# Fitting a nanobody to a bacterial VRR-NUC domain

The surface this nanobody covers lies mostly toward the C-terminal end of its target, a bacterial VRR-NUC domain-containing protein. Helices, a short stretch of strand and adjoining loops present a mixture of charged groups, nonpolar side chains and exposed backbone.

Target sequence: MLESKIEAKVTEYAKKQGLLVYKFTSPNNKGVPDRIFIYKGNVFFIEFKSARGRFSKLQKFTIEQIKNNSIAVYTVRNVQHGIRIIKNYVDREKLY

Starting nanobody: QVQLVESGGGLVQAGGSLKVSCAASGRDFDNFNMAWFRQAPGKEREFVSGIDWGGSTLYADSVKGRFTISRDNTKNTVSLQMDSLKPEDTAVYYCAALEGPPRIPTNPNEYDYWGQGTQVTVSS

Co-folded model of the target and the binder:
């Protein structure tokens, strides 16, 4: 499945569950992850890749810096994985 | 997709020590909440210890002070150092992983990925 199609389906699901989802860009750093997700005090990023998609050196460095600041960055290569991540944020809040 | 493989199980005398390790395949181990569960014959799988990706740890009361959980994000491993072992610690030890916010659920049903287990046997 194309990377952009995976991104669209996961984003649509997240929005339907009540997450804020924005495309994330930095004019000074092209290595930032594709999308920022915000839900009830949680902030996380998803980088969407096709099944064989590779990371640039800048992407690897940037993602590591974000993770070192205690913000999660998930790599999603299929829709089911992305949906499971979203459910794990939503269902945690629903249990209370 | 994540695959978890446990190692380090074996036979040890009561009072002895053993270290079990869990290797995770795939990218993004840094964002996994990891836990150890165990299951003795005829019993349900029970929580032993966990470590979230924020660095917080949790231990079952029965193992506090004897077991130490740690993780190495460069090797994609989580380890459980088990000291002062008792016959009651005899079980199959399972590694489990959960993506999402940093948390350590004690209910096994909340974990997304499981290893196949490693046998730990403590003789008297």
């Amino acid at each position: 499945m194309l990377e952009s199609k995976i991104e669209a389906k996961v984003t649509e699901y997240a929005k339907k569950q009540g997450l804020l989802v924005y495309k994330f860009t930095s004019p000074n750093n092209k290595g930032v992850p594709d999308r920022i997700f915000i839900y009830k005090g949680n902030v996380f990023f998803i980088e969407f890749k096709s099944a064989r998609g590779r990371f640039s050196k800048l992407q690897k460095f940037t993602i590591e810096q974000i993770k070192n600041n205690s913000i999660a960055v998930y790599t999603v290569r299929n829709v089911q994985h992305g949906i499971r991540i979203i459910k794990n944020y939503v269902d945690r809040e629903k249990l209370y | 997709q994540v695959q978890l493989v446990e190692s380090g199980g074996g036979l040890v005398q009561a009072g002895g020590s053993l270290k079990v390790s869990c290797a995770a395949s795939g990218r993004d181990f840094d964002n996994f909440n990891m836990a150890w569960f165990r299951q003795a014959p005829g019993k349900e799988r029970e929580f032993v210890s966990g470590i979230d990706w924020g660095g917080s740890t949790l231990y079952a009361d029965s193992v506090k002070g004897r077991f130490t959980i740690s993780r190495d994000n460069t090797k994609n491993t989580v380890s459980l150092q088990m000291d002062s072992l008792k016959p009651e610690d005899t079980a199959v030890y399972y590694c489990a992983a959960l993506e999402g916010p940093p948390r350590i659920p004690t209910n096994p049903n909340e974990y997304d990925y499981w290893g196949q287990g490693t046998q730990v046997t403590v003789s008297s």

All structures and binding outcomes here are computed, and none has been checked by experiment. Residues are numbered sequentially along each chain, without an antibody numbering scheme. Every mutation is in the nanobody, and each mutant is compared with the parent sequence, meaning the best design so far.

## Leu98Lys and Glu99Lys

In CDR3, Leu98 grazes target Asn88, while Glu99 lies against target Tyr74, His81 and Ile85 and hydrogen-bonds to His81 and Asn88. Is a mutant with lysine at both positions predicted to bind worse than the parent sequence?

Yes, far worse, and it has no reliable pose. Reversing the charge of the well-connected Glu99 is a plausible cause, though neither mutation is tested alone.

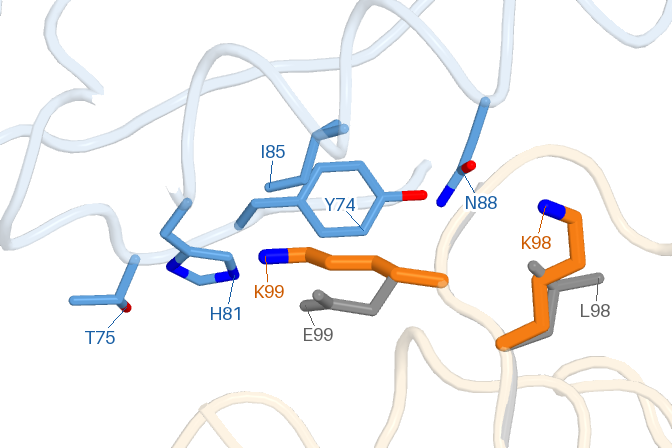
Leu98Lys and Glu99Lys overlaid on the parent pose, with old side chains gray, new ones orange, and target residues, including Tyr74, His81 and Asn88, blue. Each close-up shows one of several predicted models, with close polar atoms joined by dashes; some don't hold up in repeat predictions, and the text doesn't count them.

## Gly100Glu

The backbone of CDR3's Gly100 hydrogen-bonds to target Tyr74. What does Gly100Glu do to predicted affinity?

It lowers it sharply, leaving no convincing pose. Glycine may be needed because space is tight, or because the loop takes a bend that other residues resist.

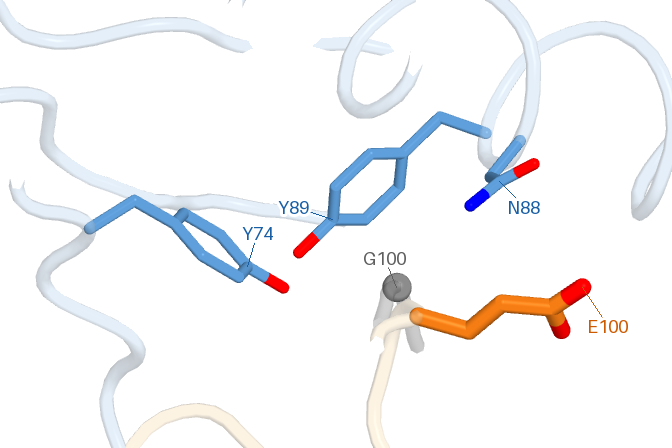
Gly100Glu beside target Tyr74, Asn88 and Tyr89.

## Asp112Pro

Asp112, late in CDR3, forms a salt bridge with target Arg84 and a hydrogen bond with target Asn88. Should Asp112Pro enhance affinity, reduce it or be neutral?

It is predicted to reduce it. Proline still touches Arg84 but makes neither polar bond, which probably explains the loss.

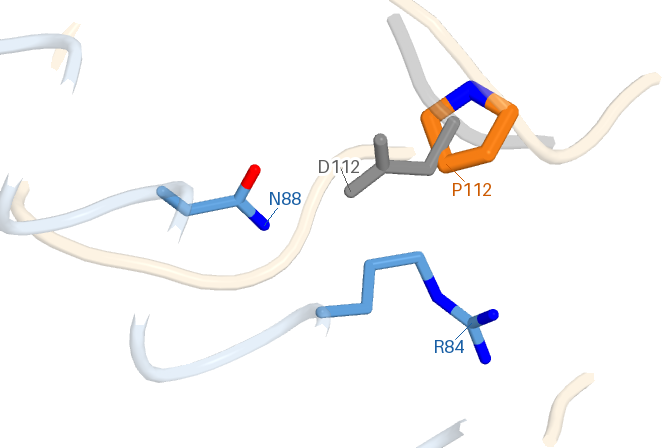
Asp112Pro beside target Arg84 and Asn88.

## Asp28Tyr

In CDR1, Asp28 pairs with target Lys67, touches Tyr74 and hydrogen-bonds to Thr75. Is the Asp28Tyr mutant expected to bind worse?

Yes, much worse. Tyrosine rests against target Phe55 and Thr75 without those polar bonds, and binder Glu99 loses some packing. The ring seems a poor exchange for the carboxylate.

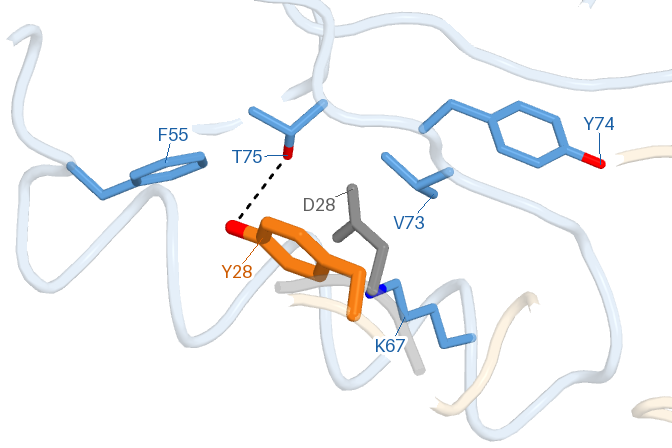
Asp28Tyr beside target Phe55, Lys67 and Thr75.

## Asp30Ser and Gly100Ala

CDR1's Asp30 touches target Lys67 near the similarly negative Glu64, and Gly100 bonds to target Tyr74. How do Asp30Ser and Gly100Ala affect affinity?

Predicted affinity falls steeply, and no dependable pose emerges. Even a methyl group may be too much at position 100, although Asp30Ser could share the blame.

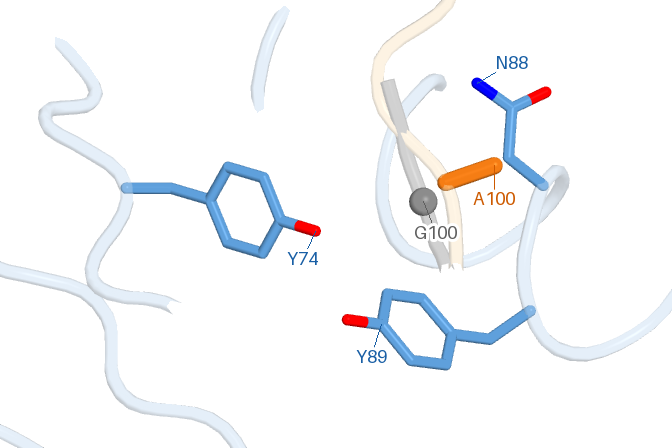
Gly100Ala beside target Tyr74, Asn88 and Tyr89.

## Asp28Glu, Gly100Met and Asp112Gly

Asp28 and Asp112 form salt bridges with target Lys67 and Arg84, respectively, while Gly100 holds target Tyr74. Would you class Asp28Glu, Gly100Met and Asp112Gly together as enhancing, reducing or neutral?

They greatly reduce computed affinity. With no trustworthy pose the cause is uncertain, but losing both the glycine and the charge at 112 echoes earlier setbacks.

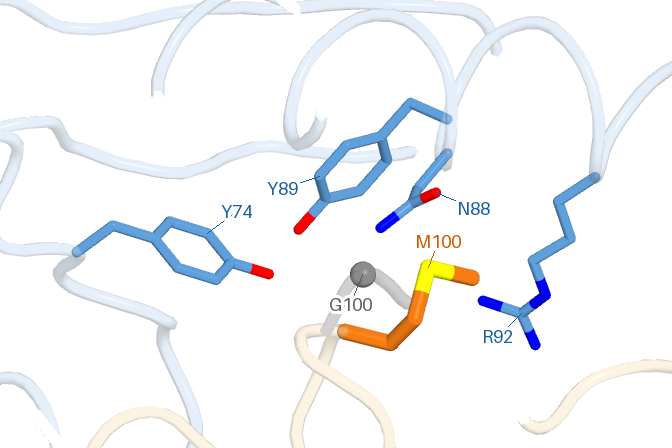
Gly100Met beside target Tyr74, Tyr89 and Arg92.

## Leu98Ser, Glu99Asn and Asp112Glu

All three original residues meet target Asn88, with Glu99 also bonding to target His81 and Asp112 to target Arg84. Does combining Leu98Ser, Glu99Asn and Asp112Glu weaken predicted binding?

Yes, severely, and the mutant cannot be placed reliably. Side-chain reach may matter here, since position 99 shortens and loses its charge while 112 lengthens.

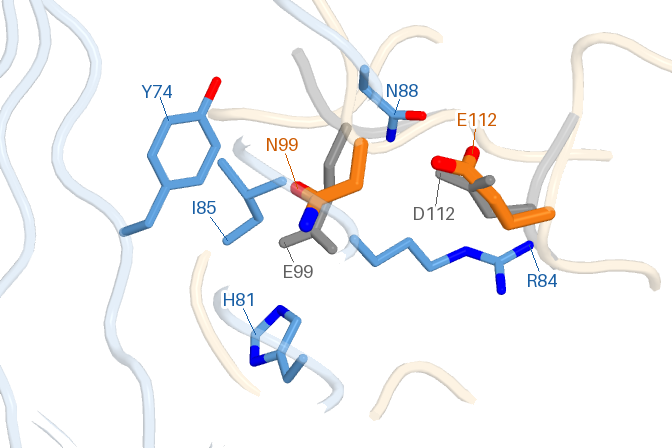
Glu99Asn and Asp112Glu overlaid on the parent pose near target His81, Arg84 and Asn88.

## Arg103Glu

CDR3's Arg103 lies against target Arg92, bringing two positive charges together. What does Arg103Glu do to affinity?

The prediction drops sharply, with no credible pose. Charge reversal looks attractive here, and the contacts do not explain the result.

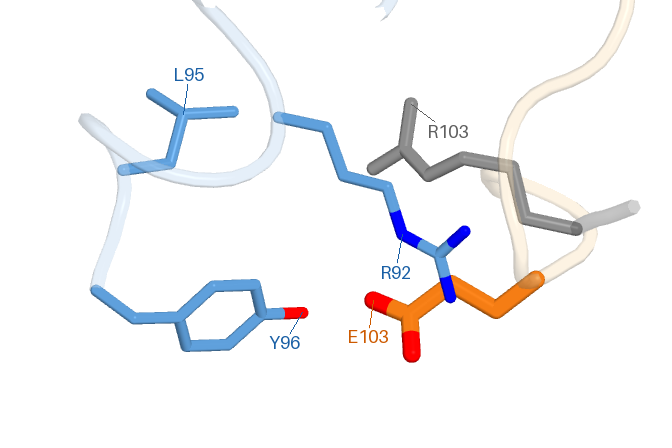
Arg103Glu overlaid on the parent pose near target Arg92, Leu95 and Tyr96.

## Asn31Tyr

Asn31 in CDR1 touches target Ala72 and Tyr74 and hydrogen-bonds to the backbone of Val73 between them. Is Asn31Tyr enhancing, reducing or neutral?

It enhances predicted affinity, and this mutant becomes the parent sequence. Tyrosine keeps the backbone bond and adds packing against target Lys67 and Val73, probably filling the site better. Nearby, binder Asp30 takes over the Lys67 salt bridge from Asp28, and binder Arg27 moves from target Phe55 to His81.

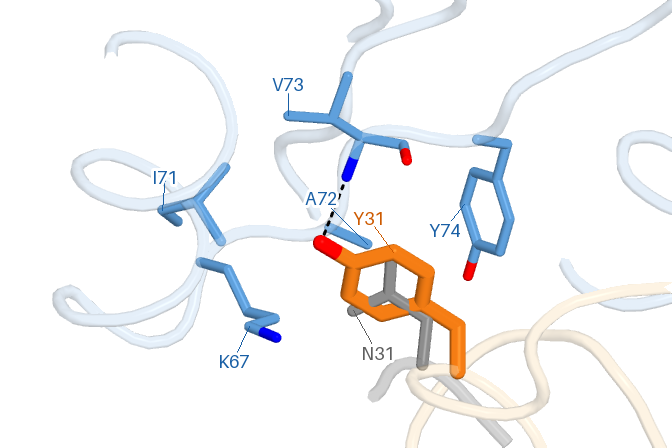
Asn31Tyr beside target Lys67, Ala72, Val73 and Tyr74.

## Asp30Tyr, Gly100Tyr and Arg103Lys

Asp30 now pairs with target Lys67, Gly100 bonds to target Tyr74, and Arg103 touches target Arg92. Is a mutant carrying Asp30Tyr, Gly100Tyr and Arg103Lys a weaker binder?

Yes, it is predicted to be far weaker, and its pose is unresolved. Crowding at 100 and removal of the acid at 30 are both plausible causes.

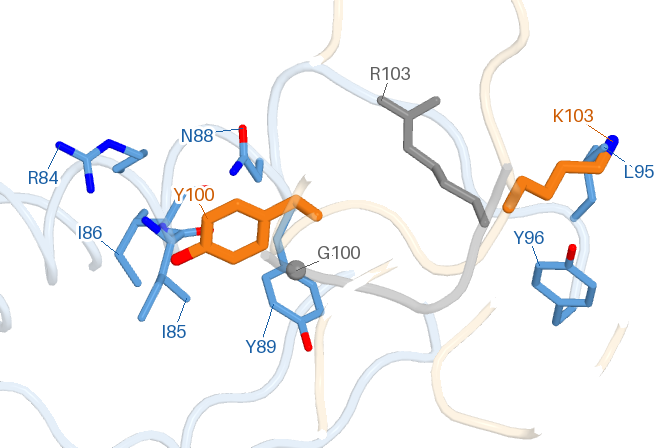
Gly100Tyr and Arg103Lys overlaid on the parent pose near target Asn88, Tyr89 and Leu95.

## Phe29Leu and Gly54Arg

Neither Phe29 in CDR1 nor Gly54 in CDR2 keeps consistent contact with the target. What do Phe29Leu and Gly54Arg do to computed affinity?

They raise it, and both are carried forward. Arg54 hydrogen-bonds to the backbone of target Ser70, and both it and binder Trp53 pack against that residue. Leu29 stays out of contact. The added hold on this loop may explain the gain, but the mutations' effects cannot be separated.

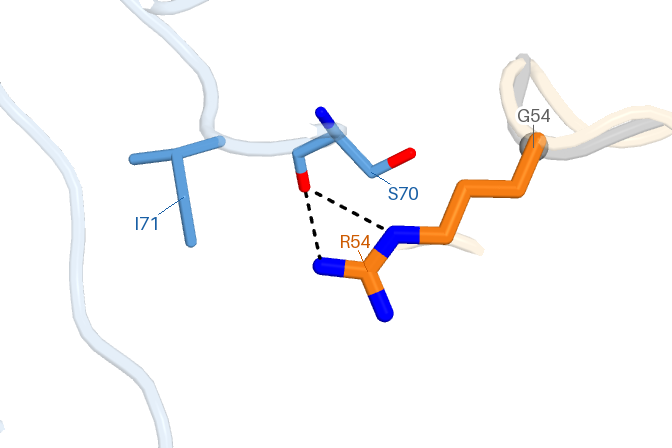
Gly54Arg beside target Ser70 and Ile71.

## Tyr31Arg and Glu110Arg

Tyr31 covers target Lys67 and Ala72 through Tyr74, while CDR3's Glu110 only brushes target Leu95. Are Tyr31Arg and Glu110Arg together enhancing, reducing or neutral?

They strongly reduce predicted affinity. Arg31 bonds to the target backbone at Lys67 and Ile71 but leaves Val73 and Tyr74, and Arg110 makes only glancing contacts. The new bonds apparently cannot replace the ring's fit against the strand.

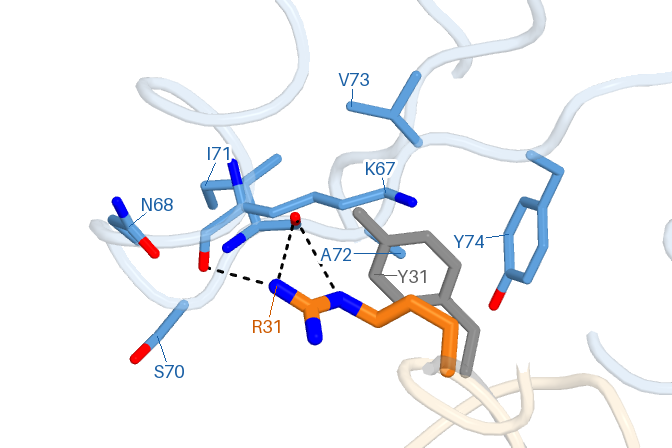
Tyr31Arg beside target Lys67, Ile71, Val73 and Tyr74.

## Pro105Gly, Asn109Ser and Glu110Ser

In CDR3, Pro105 and Asn109 have no lasting target contact, and Glu110 just reaches target Leu95. Do Pro105Gly, Asn109Ser and Glu110Ser make predicted binding worse?

No, it improves, and all three join the parent sequence. Gly105 stays clear and the serines only skim the target around Lys94. However, binder Leu98 now meets target Lys94, and binder Pro101 and Arg103 meet target Leu95, with Arg103 leaving Arg92. The benefit may come indirectly, through how the loop settles.

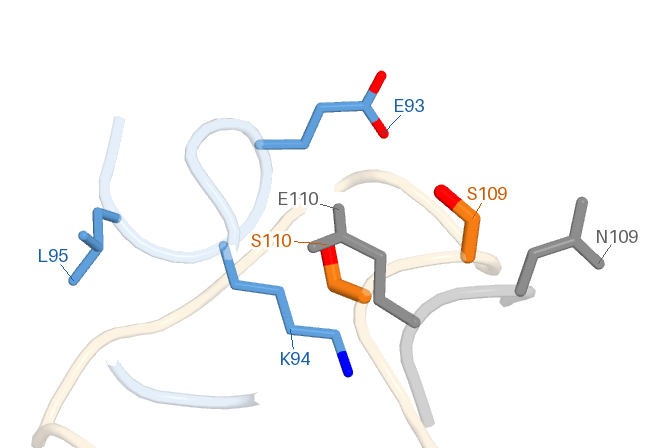
Asn109Ser and Glu110Ser beside target Glu93, Lys94 and Leu95.

## Tyr31Thr and Pro101Phe

Tyr31 lies along the target strand, and CDR3's Pro101 nestles against target Asn88, Tyr89 and Leu95. Where do Tyr31Thr and Pro101Phe take modelled affinity?

They take it far lower. Thr31 loses target Ala72 and Val73. Phe101 reaches target Tyr89, Arg92, Glu93 and Tyr96, but binder Gly100 loses its bond to Tyr74. A looser hold on the strand is the likely cost.

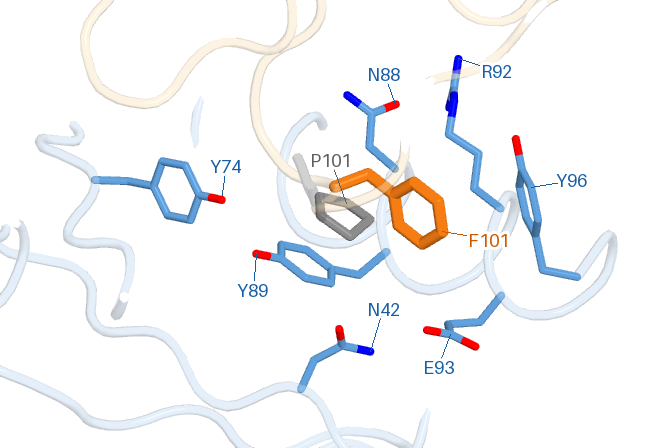
Pro101Phe beside target Tyr74, Tyr89, Arg92 and Tyr96.

## Asp30Glu and Tyr31Pro

Asp30 pairs with target Lys67, and Tyr31 combines broad packing with a bond to target Val73. Are Asp30Glu and Tyr31Pro jointly enhancing, reducing or neutral?

They reduce predicted affinity. Glu30 preserves the salt bridge, whereas Pro31 touches only target Tyr74, making the missing tyrosine the likelier cause.

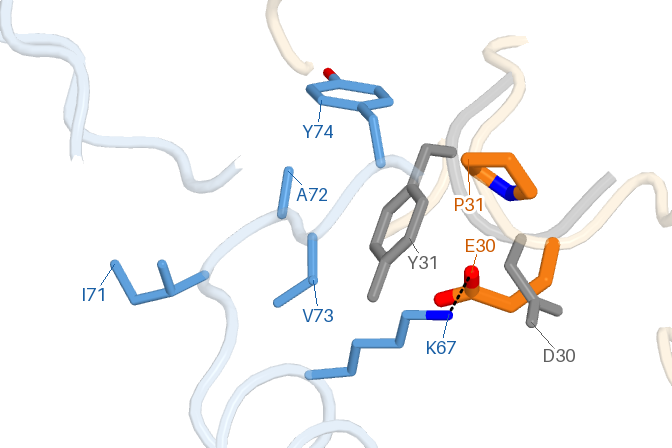
Asp30Glu and Tyr31Pro beside target Lys67, Val73 and Tyr74.

## Leu98Phe and Gly100Arg

Leu98 rests against target Asn88 and Lys94, and Gly100 bonds to target Tyr74. Is the mutant with Leu98Phe and Gly100Arg expected to bind worse?

Yes, by a wide margin, and no clear pose remains. Both mutations add bulk where CDR3 probably has little room.

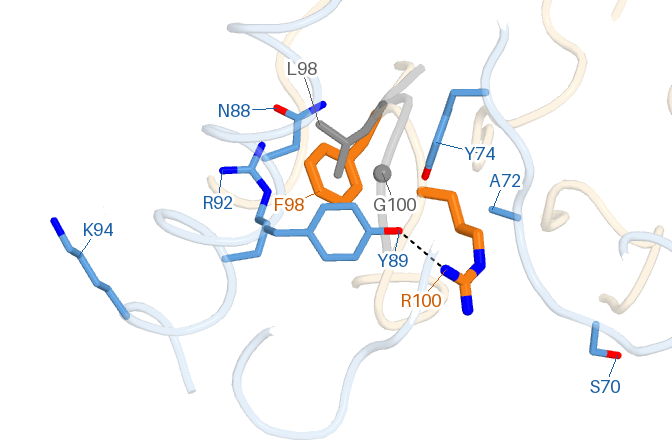
Leu98Phe and Gly100Arg beside target Tyr74, Asn88 and Lys94.

## Tyr31Trp and Pro101Asp

Tyr31 bonds to target Val73, while Pro101 contacts target Asn88, Tyr89 and Leu95. What do Tyr31Trp and Pro101Asp do to affinity?

They lower the prediction greatly and leave the pose uncertain. Tryptophan is larger and lacks tyrosine's hydroxyl, while aspartate brings charge to a partly nonpolar patch. Either could spoil the fit.

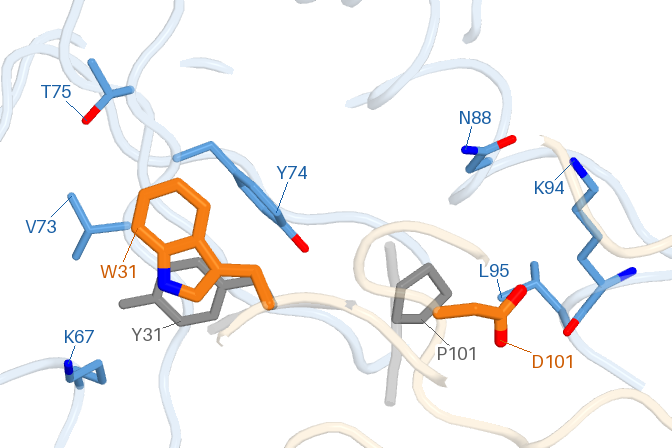
Tyr31Trp and Pro101Asp overlaid on the parent pose near target Val73, Tyr74, Asn88 and Leu95.

## Asp30Leu and Pro101Lys

Asp30 supplies the salt bridge to target Lys67, and Pro101 sits against the target's C-terminal helical stretch. Would you call Asp30Leu with Pro101Lys enhancing, reducing or neutral?

Computed affinity is heavily reduced, with no reliable pose. Leucine cannot form the salt bridge and lysine lacks proline's rigidity, so both may contribute.

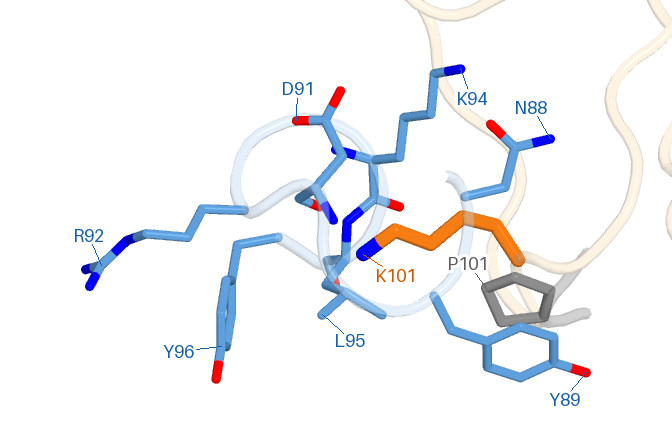
Pro101Lys overlaid on the parent pose near target Asn88, Tyr89 and Leu95.

## Arg103Glu in the current parent sequence

Arg103 now lies against target Leu95 and hydrogen-bonds to its backbone. Is the Arg103Glu mutant predicted to bind worse than this parent sequence?

No, they are comparable, and the parent sequence stays. Glu103 keeps contact with Leu95, forms a salt bridge with target Arg92 and bonds to target Tyr96. These gains may be offset as binder Leu98 and Asp112 lose interactions with target Lys94. The same mutation was very costly earlier, so its effect depends on the surrounding sequence.

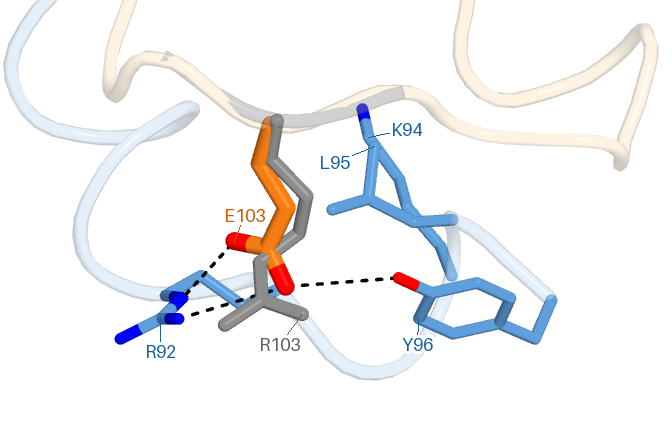
Arg103Glu beside target Arg92, Leu95 and Tyr96.

## The resulting nanobody

The best design overall is: QVQLVESGGGLVQAGGSLKVSCAASGRDLDYFNMAWFRQAPGKEREFVSGIDWRGSTLYADSVKGRFTISRDNTKNTVSLQMDSLKPEDTAVYYCAALEGPPRIGTNPSSYDYWGQGTQVTVSS

It carries Phe29Leu, Asn31Tyr, Gly54Arg, Pro105Gly, Asn109Ser and Glu110Ser. Its interface is modelled with confidence, and it is predicted to bind far better than the starting nanobody.

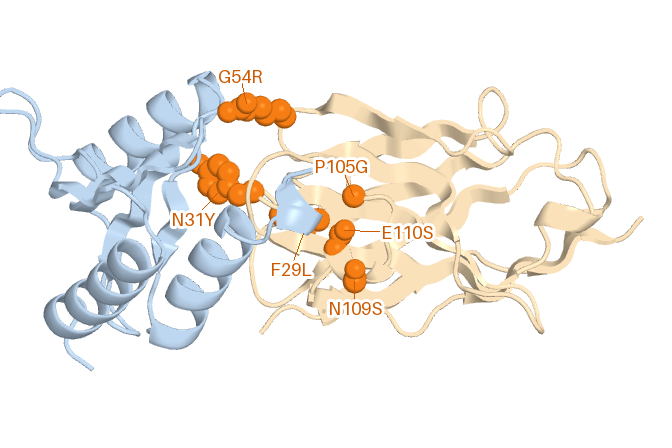
The final complex, with the target pale blue, the binder pale orange and the mutated side chains shown as orange spheres.

## What this target wants from a binder

Along the target strand at Val73 and Tyr74, the predictions favor tyrosine at binder position 31, which combines packing with a hydrogen bond to the backbone. An acid at 30 pairs with target Lys67, Arg27 meets target His81, and Trp53 and Arg54 cover the target's Ser70 loop.

In CDR3, they favor Leu98, Glu99, Gly100 and Pro101: a moderate hydrophobic side chain, an acid reaching target His81, a glycine bonding to target Tyr74, and a compact ring against target Tyr89. Asp112 complements target Arg84 and Lys94. Small residues at 105, 109 and 110 help as a group, and in the final background position 103 accepts arginine or glutamate.

The predictions argue against replacing Tyr31, putting charge or bulk at 101, removing the acids at 99 and 112, or placing tyrosine at 28, although several of these changes appear only in combination. The most consistent warning concerns Gly100, since every mutant that gives it a side chain is predicted to bind far worse.